Mutating an antibody Fv against an electron transfer flavoprotein domain

A helical arginine, with acidic residues on one side and a patch of small residues and prolines on another, is the landmark of this binding site. It belongs to an electron transfer flavoprotein alpha subunit C-terminal domain-containing protein from Micrococcales, and the binder is an antibody Fv. All structures here are predicted, and each effect comes from comparing the computed interfaces, not from measurement.

Target sequence: MLERVPHASDGRPSLADATIVVAGGRGLEGDLSPVRALADALGGAVGATRDIVEEGWIGHETMVGQTGTMIAPRLYVGAGISGAPHHRLGMQAAEVIVAINLDADAPIMEIADVAIVGDAAAVLTQVVDALAARRAH

Starting design: VH: QVQLQQPGTELVKPGASVKLSCKASGYTFTSYHMHWVKQRPGQGLEWIGHINPRDDKTNYNEKFKRMATLTVDKSSSTAYMQLSSLTSEDSAVYYCARDHPFSPRILAYWGQGTSVTVSS VL: EIQMTQTTSSLSASLGDRVTISCRASQDIDEELNWYQQKPDGTVKLLIYYASYLHSGVPSRFSGSGSGTDYSLTISNLEQEDIATYFCQQSDELPLTFGGGTKLEIK

Structure prediction before any mutation:
């Protein structure tokens, strides 16, 4: 076999191989469009917590963690994710960890290099808008 | 501190309805699901269902779907379960429980339960 | 729906003893298994989630283990306050289901 087929049917990098992963959790309340938008803006893959995959919000191929895909990207952005043990084990090897959560005491905030206390969807949308503004220059 | 306050007892006649309350405090009410669990005297626990206070979305155990209705009042941070057409088989303790940050299916904090007695 | 079985309905043990309470699922639940303690006054508390992780504030003498269909809760160095009924619960799929409970008495 002389080539590898990308795993992502949506045109994004495969989760296992991505240098950038933008992941969503229950704090997105079923709307992962801000996660997809930031992943597209950064050229990254989309990840998810086990609980939202099991709720049917997104496909199993996006599951980050010990029970899903183990990842080691250069950048991990976790939005609306509290940091269950299985999830942290799957992403803690990331070089830079950004965590966005309404709960400042969420366990994922403790391992984050950058912790942002705020509404996950709103913060992600602001980041996407800021990136678009920089590119227009 | 997370607290779920339930009234201690309810006396109800057969065929009637009752609306059980669960007043939440110590956390952001809309950020977590509220579950309801039944325990008949000397028996195990049965999951009735849960409600997401943010969007009122519910999931019911099929066994209870015809008799239980879950609602919330966001302004008072109170969850409600209405039980209709009660029989003596419905005499039980009914707990509310808030989920865990890691999963809407882990019941992290429990109320003290309301003892419902159905008798004529 | 997934049936949860606790075959031992009651146990008696002495203070300081180590006891193990078993729970079996009717199918593989991938460690989506939680343990609850119900005191005689009816108070219920989460002890263990995801088969083996202690909930905040739970004494370290409680531990959980297992995989697939077979799970256990171990209580080391029993204390008087451990008089309770212990329930397992699967969180792998809806409806959520509980084991029948194991009542622990100290004698």

Numbering is sequential along each chain and follows no antibody scheme. Binder residues carry the prefix VH or VL, and residues without a prefix are the target's.

In the starting model, the landmark arginine, R26, forms a salt bridge with VH D99 and a hydrogen bond with the backbone of VH H100. VH F102 lies across S82, G83, A84, P85 and P107, while VL tyrosines cover P85 and H86. Further salt bridges join VH R54 to E29, VH R105 to E54, and both VL D30 and VL E32 to R50.

1. The first round tries VH P104T in CDR-H3, where the proline only grazes R26, D51 and E55. Predicted affinity is higher than for the starting design, and this variant becomes the running best. The threonine also makes only light contact, now including E54, but hydrogen bonds appear elsewhere: VH H33 to E55, VH K57 to the E55 backbone, and the VH P101 backbone to R26. The gain may therefore reflect a change in how the loops sit, more than anything the threonine side chain supplies.

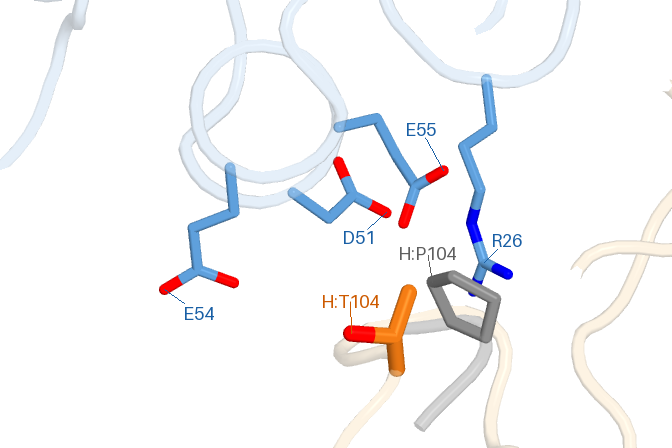
VH P104T, with the old side chain in gray, the new one in orange, and target residues R26, D51, E54 and E55 in blue. Throughout, dashed lines are the polar contacts of just the one model drawn; some don't hold up in repeat predictions, and the text doesn't count them.

2. VH R105N replaces a CDR-H3 arginine that forms a salt bridge with E54 while lying near the like charge of R50. Predicted binding is reduced, so the arginine stays. Asparagine finds no stable contact, and VH K57 loses its hydrogen bond to the E55 backbone. The pairing with E54 seems to be worth more than any relief from repulsion by R50.

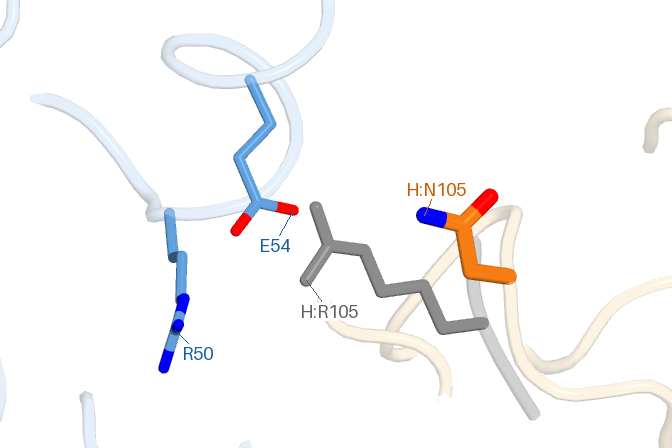
VH R105N, shown with R50 and E54.

3. In CDR-L2, VL Y53D puts an acid in place of a tyrosine that rests against P85. The predicted effect is negative, and the mutation is dropped. The aspartate hardly reaches P85, and VH R54 loses its contact with W57. A plausible cost is the placement of a carboxylate, which prefers water or a polar partner, beside a nonpolar proline.

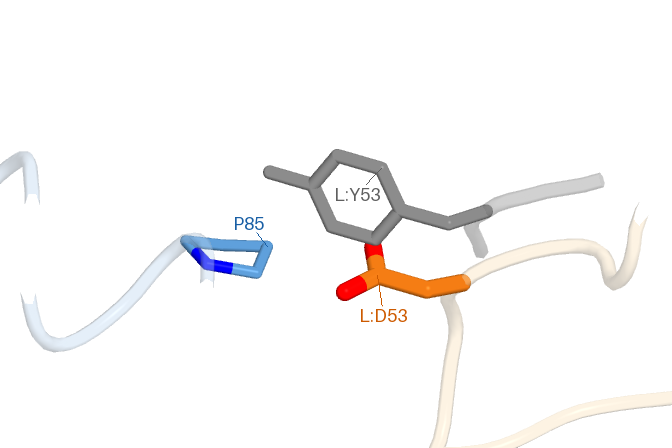
VL Y53D next to P85.

4. VH S103N enlarges a CDR-H3 serine that makes only glancing contact with R26. The variant has lower predicted affinity, and the running best keeps its serine. Asparagine brushes both R26 and R50, and VH Y32 now leans on R26. These contacts do not explain the decline.

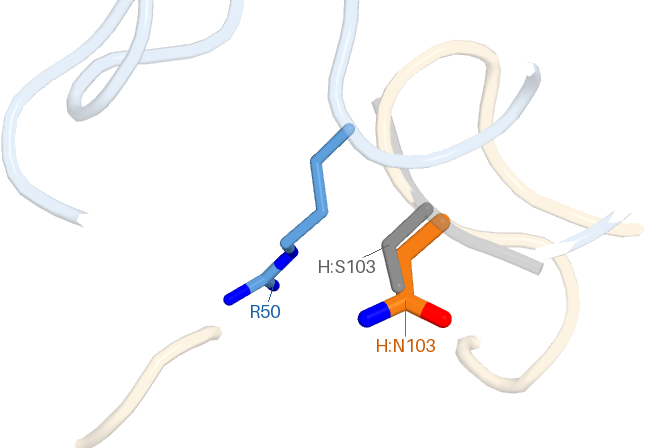
VH S103N, shown with R50.

5. This round combines VH D99W and VH F102L in CDR-H3. The aspartate is the salt-bridge partner of R26, and the phenylalanine covers S82 through P85 along with P107. Predicted binding is sharply reduced, and the pair is discarded. The Fv can no longer be placed on the target with confidence, so there are no new contacts to read. Losing the charge pair, adding a bulky indole or shrinking the hydrophobic side chain could each contribute, and this round cannot separate them.

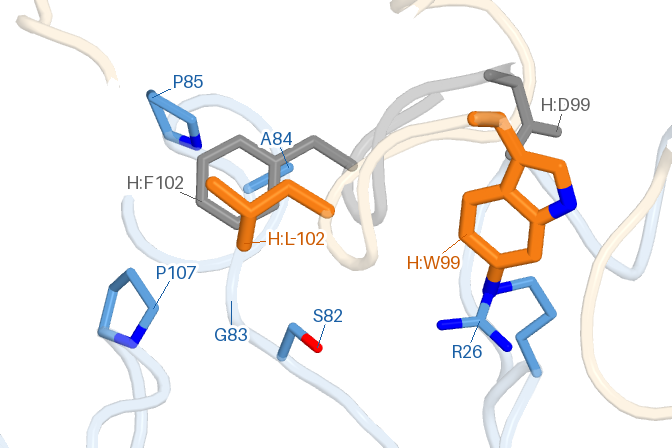
VH D99W and VH F102L, with R26, S82, G83, A84, P85 and P107.

6. VH H100Y changes a CDR-H3 histidine that hydrogen-bonds to R26 through its backbone. Predicted affinity is lower, and histidine is retained. The backbone bond survives, but VH F102 comes away from P107 and VH R54 from W57. The larger ring may shift the loop enough to loosen contacts elsewhere.

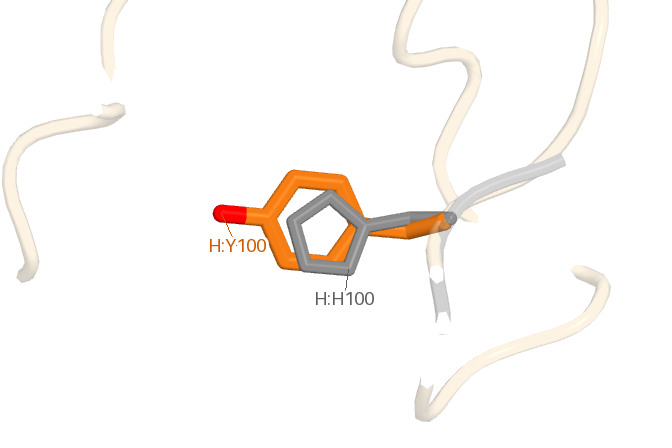
VH H100Y, with no target residue near enough to be drawn.

7. VH D99Y, made alone, exchanges the aspartate paired with R26 for a neutral aromatic residue. The predicted effect is strongly negative, and the running best stands. As in round 5, no reliable arrangement of the complex emerges. A change at this position is thus enough to upset the modelled interface, probably because R26 loses its countercharge, although crowding by the ring may also matter.

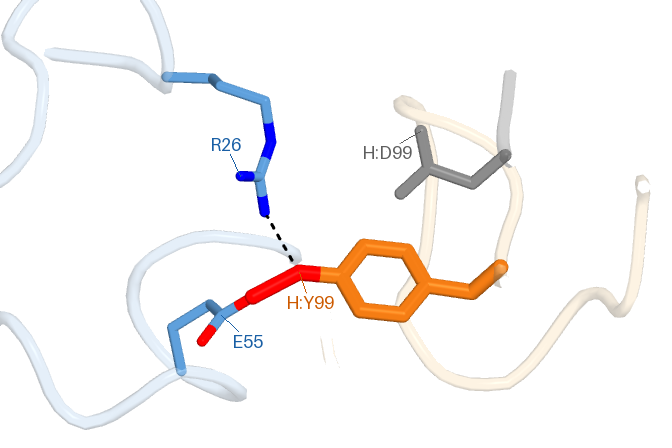
VH D99Y, shown with R26 and E55.

8. VH R105K substitutes lysine for the arginine that pairs with E54 and sits close to R50. Predicted binding is essentially unchanged, and the mutation is not carried forward. Lysine keeps both the salt bridge and the proximity to R50, while VH T104 settles against R26. Taken with round 2, this suggests that the position needs a positive charge able to reach E54, and that either basic side chain will serve.

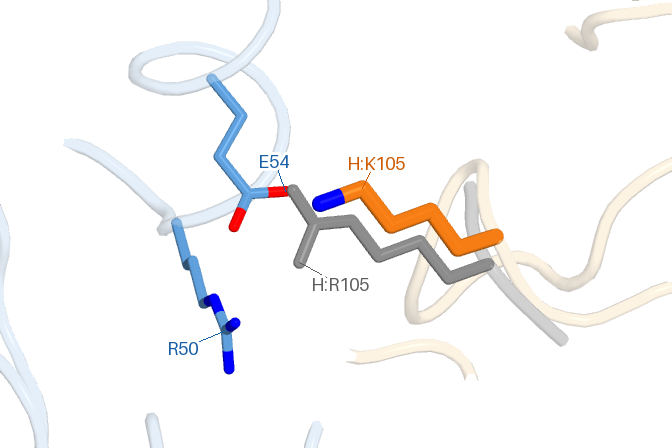
VH R105K, shown with R50 and E54.

9. VH F102L is now paired with VL Y53V. The phenylalanine spans S82 through P85 and P107, and the tyrosine lies against P85. The predicted effect is about neutral, so both aromatics remain in the running best. Leucine holds the same patch except for P85, and valine has no lasting contact. Meanwhile, VH N52 meets E55, VH K57 bonds to the E54 backbone, and VH R54 gains a salt bridge with E29 while leaving W57. These gains may offset the lost packing. That leucine is tolerated here points to VH D99W as the likelier culprit in round 5.

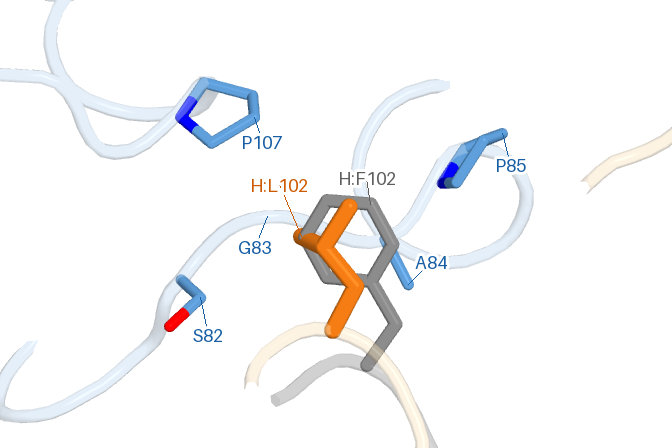
VH F102L, with S82, G83, A84, P85 and P107.

10. VH P101Y in CDR-H3 comes together with VL Y50I in CDR-L2. The proline's backbone hydrogen-bonds to R26, and the tyrosine sits against P85 and H86. Predicted affinity is much lower, and neither mutation is kept. The modelled complex is too uncertain for contacts to be assigned. Replacing the proline could distort or crowd the loop that holds R26, and isoleucine could cover less surface than tyrosine, but neither mutation can be blamed individually.

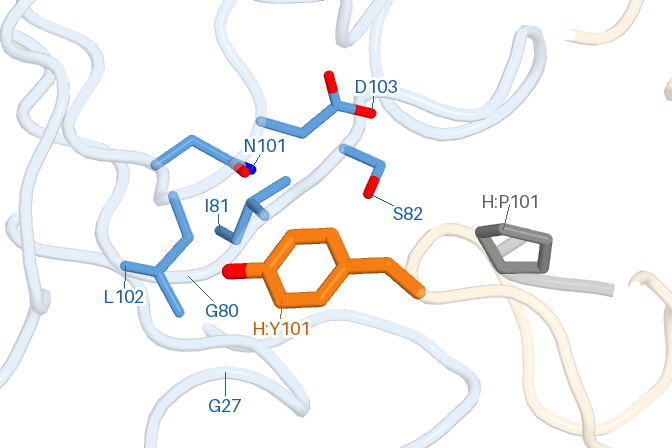
VH P101Y, with G27, G80, I81, S82, N101, L102 and D103.

11. VL D30I makes a CDR-L1 position hydrophobic. Its aspartate pairs with R50 in the starting model, but in the running best it merely skims T67. Predicted binding is improved, and the variant takes over as the running best. Isoleucine nestles against Q66 and H86, VH F102 extends to D103 and A106, and VH T104 closes on R26. In exchange, VH R54 draws back from E29 and W57, and VH K57 loses its bond to the E55 backbone. The likely benefit is that a largely idle charge gives way to a branched side chain that can fit against the histidine ring and the glutamine.

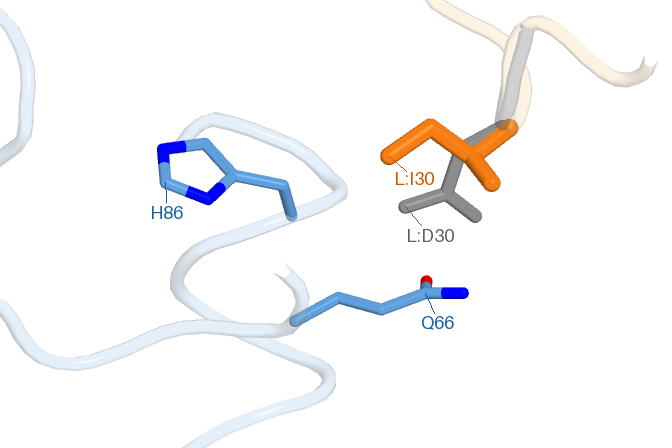
VL D30I beside Q66 and H86, with the old binder laid onto the new pose.

12. In CDR-H1, VH Y32W enlarges a tyrosine that is only marginally in touch with R26. Predicted affinity stays about level, and the tyrosine is kept. Tryptophan engages R26 no more closely, and VL E31 loses contact with P85. The position appears too peripheral for a bigger ring to add much.

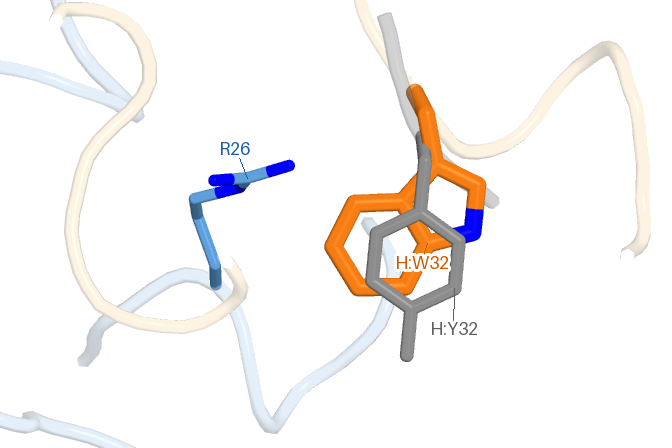
VH Y32W near R26.

13. VH T104A trims a threonine that by now lies against R26 and D51 and hydrogen-bonds to D51 through both side chain and backbone. There is no appreciable change in predicted binding, and threonine stays in the running best. Alanine keeps only the backbone bond to D51. The threonine's hydroxyl and extra bulk therefore seem to contribute little, perhaps because a bond to D51 merely replaces bonds to water.

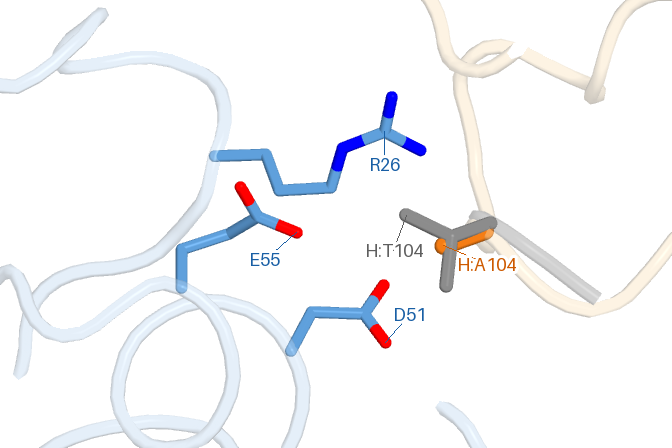
VH T104A, with R26, D51 and E55.

14. This round joins VH R54K in CDR-H2 with VH T104P, which restores the original proline. The arginine has only faint contact with E29 and W57, while the threonine touches R26 and D51 and hydrogen-bonds to the latter. The predicted effect is positive, and both mutations enter the running best. Lysine forms a hydrogen bond with the E29 backbone, and proline stays snug against R26 and D51 without the hydrogen bonds. The lysine's new bond may help, or proline may suit the loop better now that it sits closer to the target than at the start. Neither mutation is tested alone in this background, so the credit belongs to the pair.

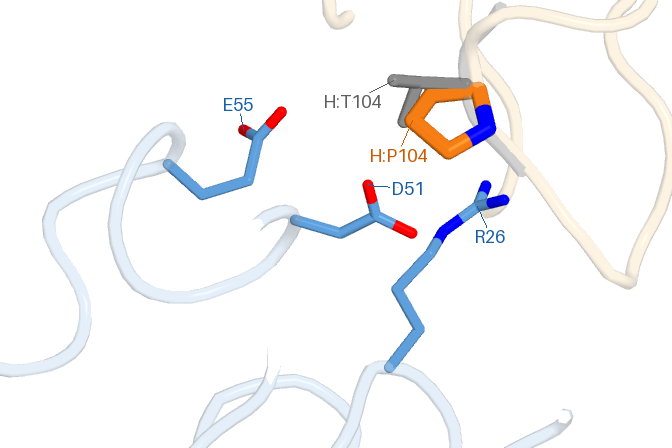
VH T104P, with R26, D51 and E55.

The design from round 14 is the best overall, with a confidently modelled interface and much higher predicted affinity than the starting design. Because VH P104 is restored, its only net mutations are VH R54K and VL D30I.

Final design: VH: QVQLQQPGTELVKPGASVKLSCKASGYTFTSYHMHWVKQRPGQGLEWIGHINPKDDKTNYNEKFKRMATLTVDKSSSTAYMQLSSLTSEDSAVYYCARDHPFSPRILAYWGQGTSVTVSS VL: EIQMTQTTSSLSASLGDRVTISCRASQDIIEELNWYQQKPDGTVKLLIYYASYLHSGVPSRFSGSGSGTDYSLTISNLEQEDIATYFCQQSDELPLTFGGGTKLEIK

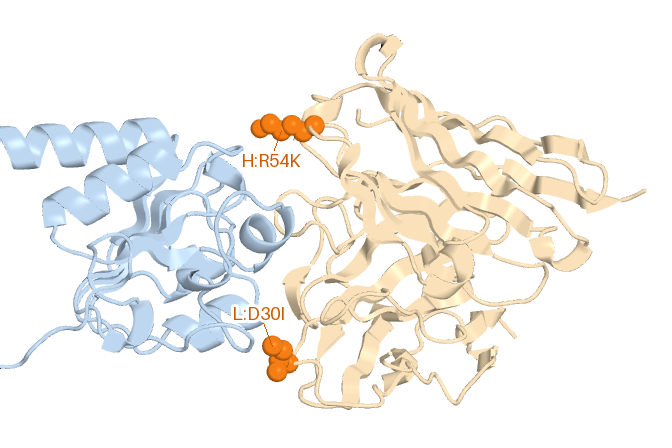
The whole final complex, with the target in pale blue, the binder in pale orange, and the side chains that differ from the start as orange spheres.

The predictions favor a binder whose CDR-H3 is built around R26, with aspartate at VH 99 for the salt bridge and the backbone of VH H100 for a hydrogen bond. VH 102 suits a hydrophobic side chain on the surface around S82 and P107: phenylalanine is retained, and leucine is tolerated alongside VL Y53V. VH 105 calls for arginine or lysine opposite E54. VH 104 is more permissive, accepting compact residues such as proline, threonine or alanine depending on the background.

Around this core, the predictions favor isoleucine at VL 30 against Q66 and H86. The best model also has VH K54 at the E29 backbone, VH H33 and VH N52 bonded to E55, and VL E32 paired with R50. VL Y50 covers A84, P85 and P107, and VL Y53 reaches P107 and E110, though the individual worth of most of these outer contacts is untested.

The changes to avoid, by prediction, are an aromatic residue at VH 99, loss of the positive charge at VH 105, and aspartate at VL 53. The same goes for tyrosine at VH 100, asparagine at VH 103, and the combination of VH P101Y with VL Y50I, which together suggest that the stretch of CDR-H3 facing R26 has little use for added bulk.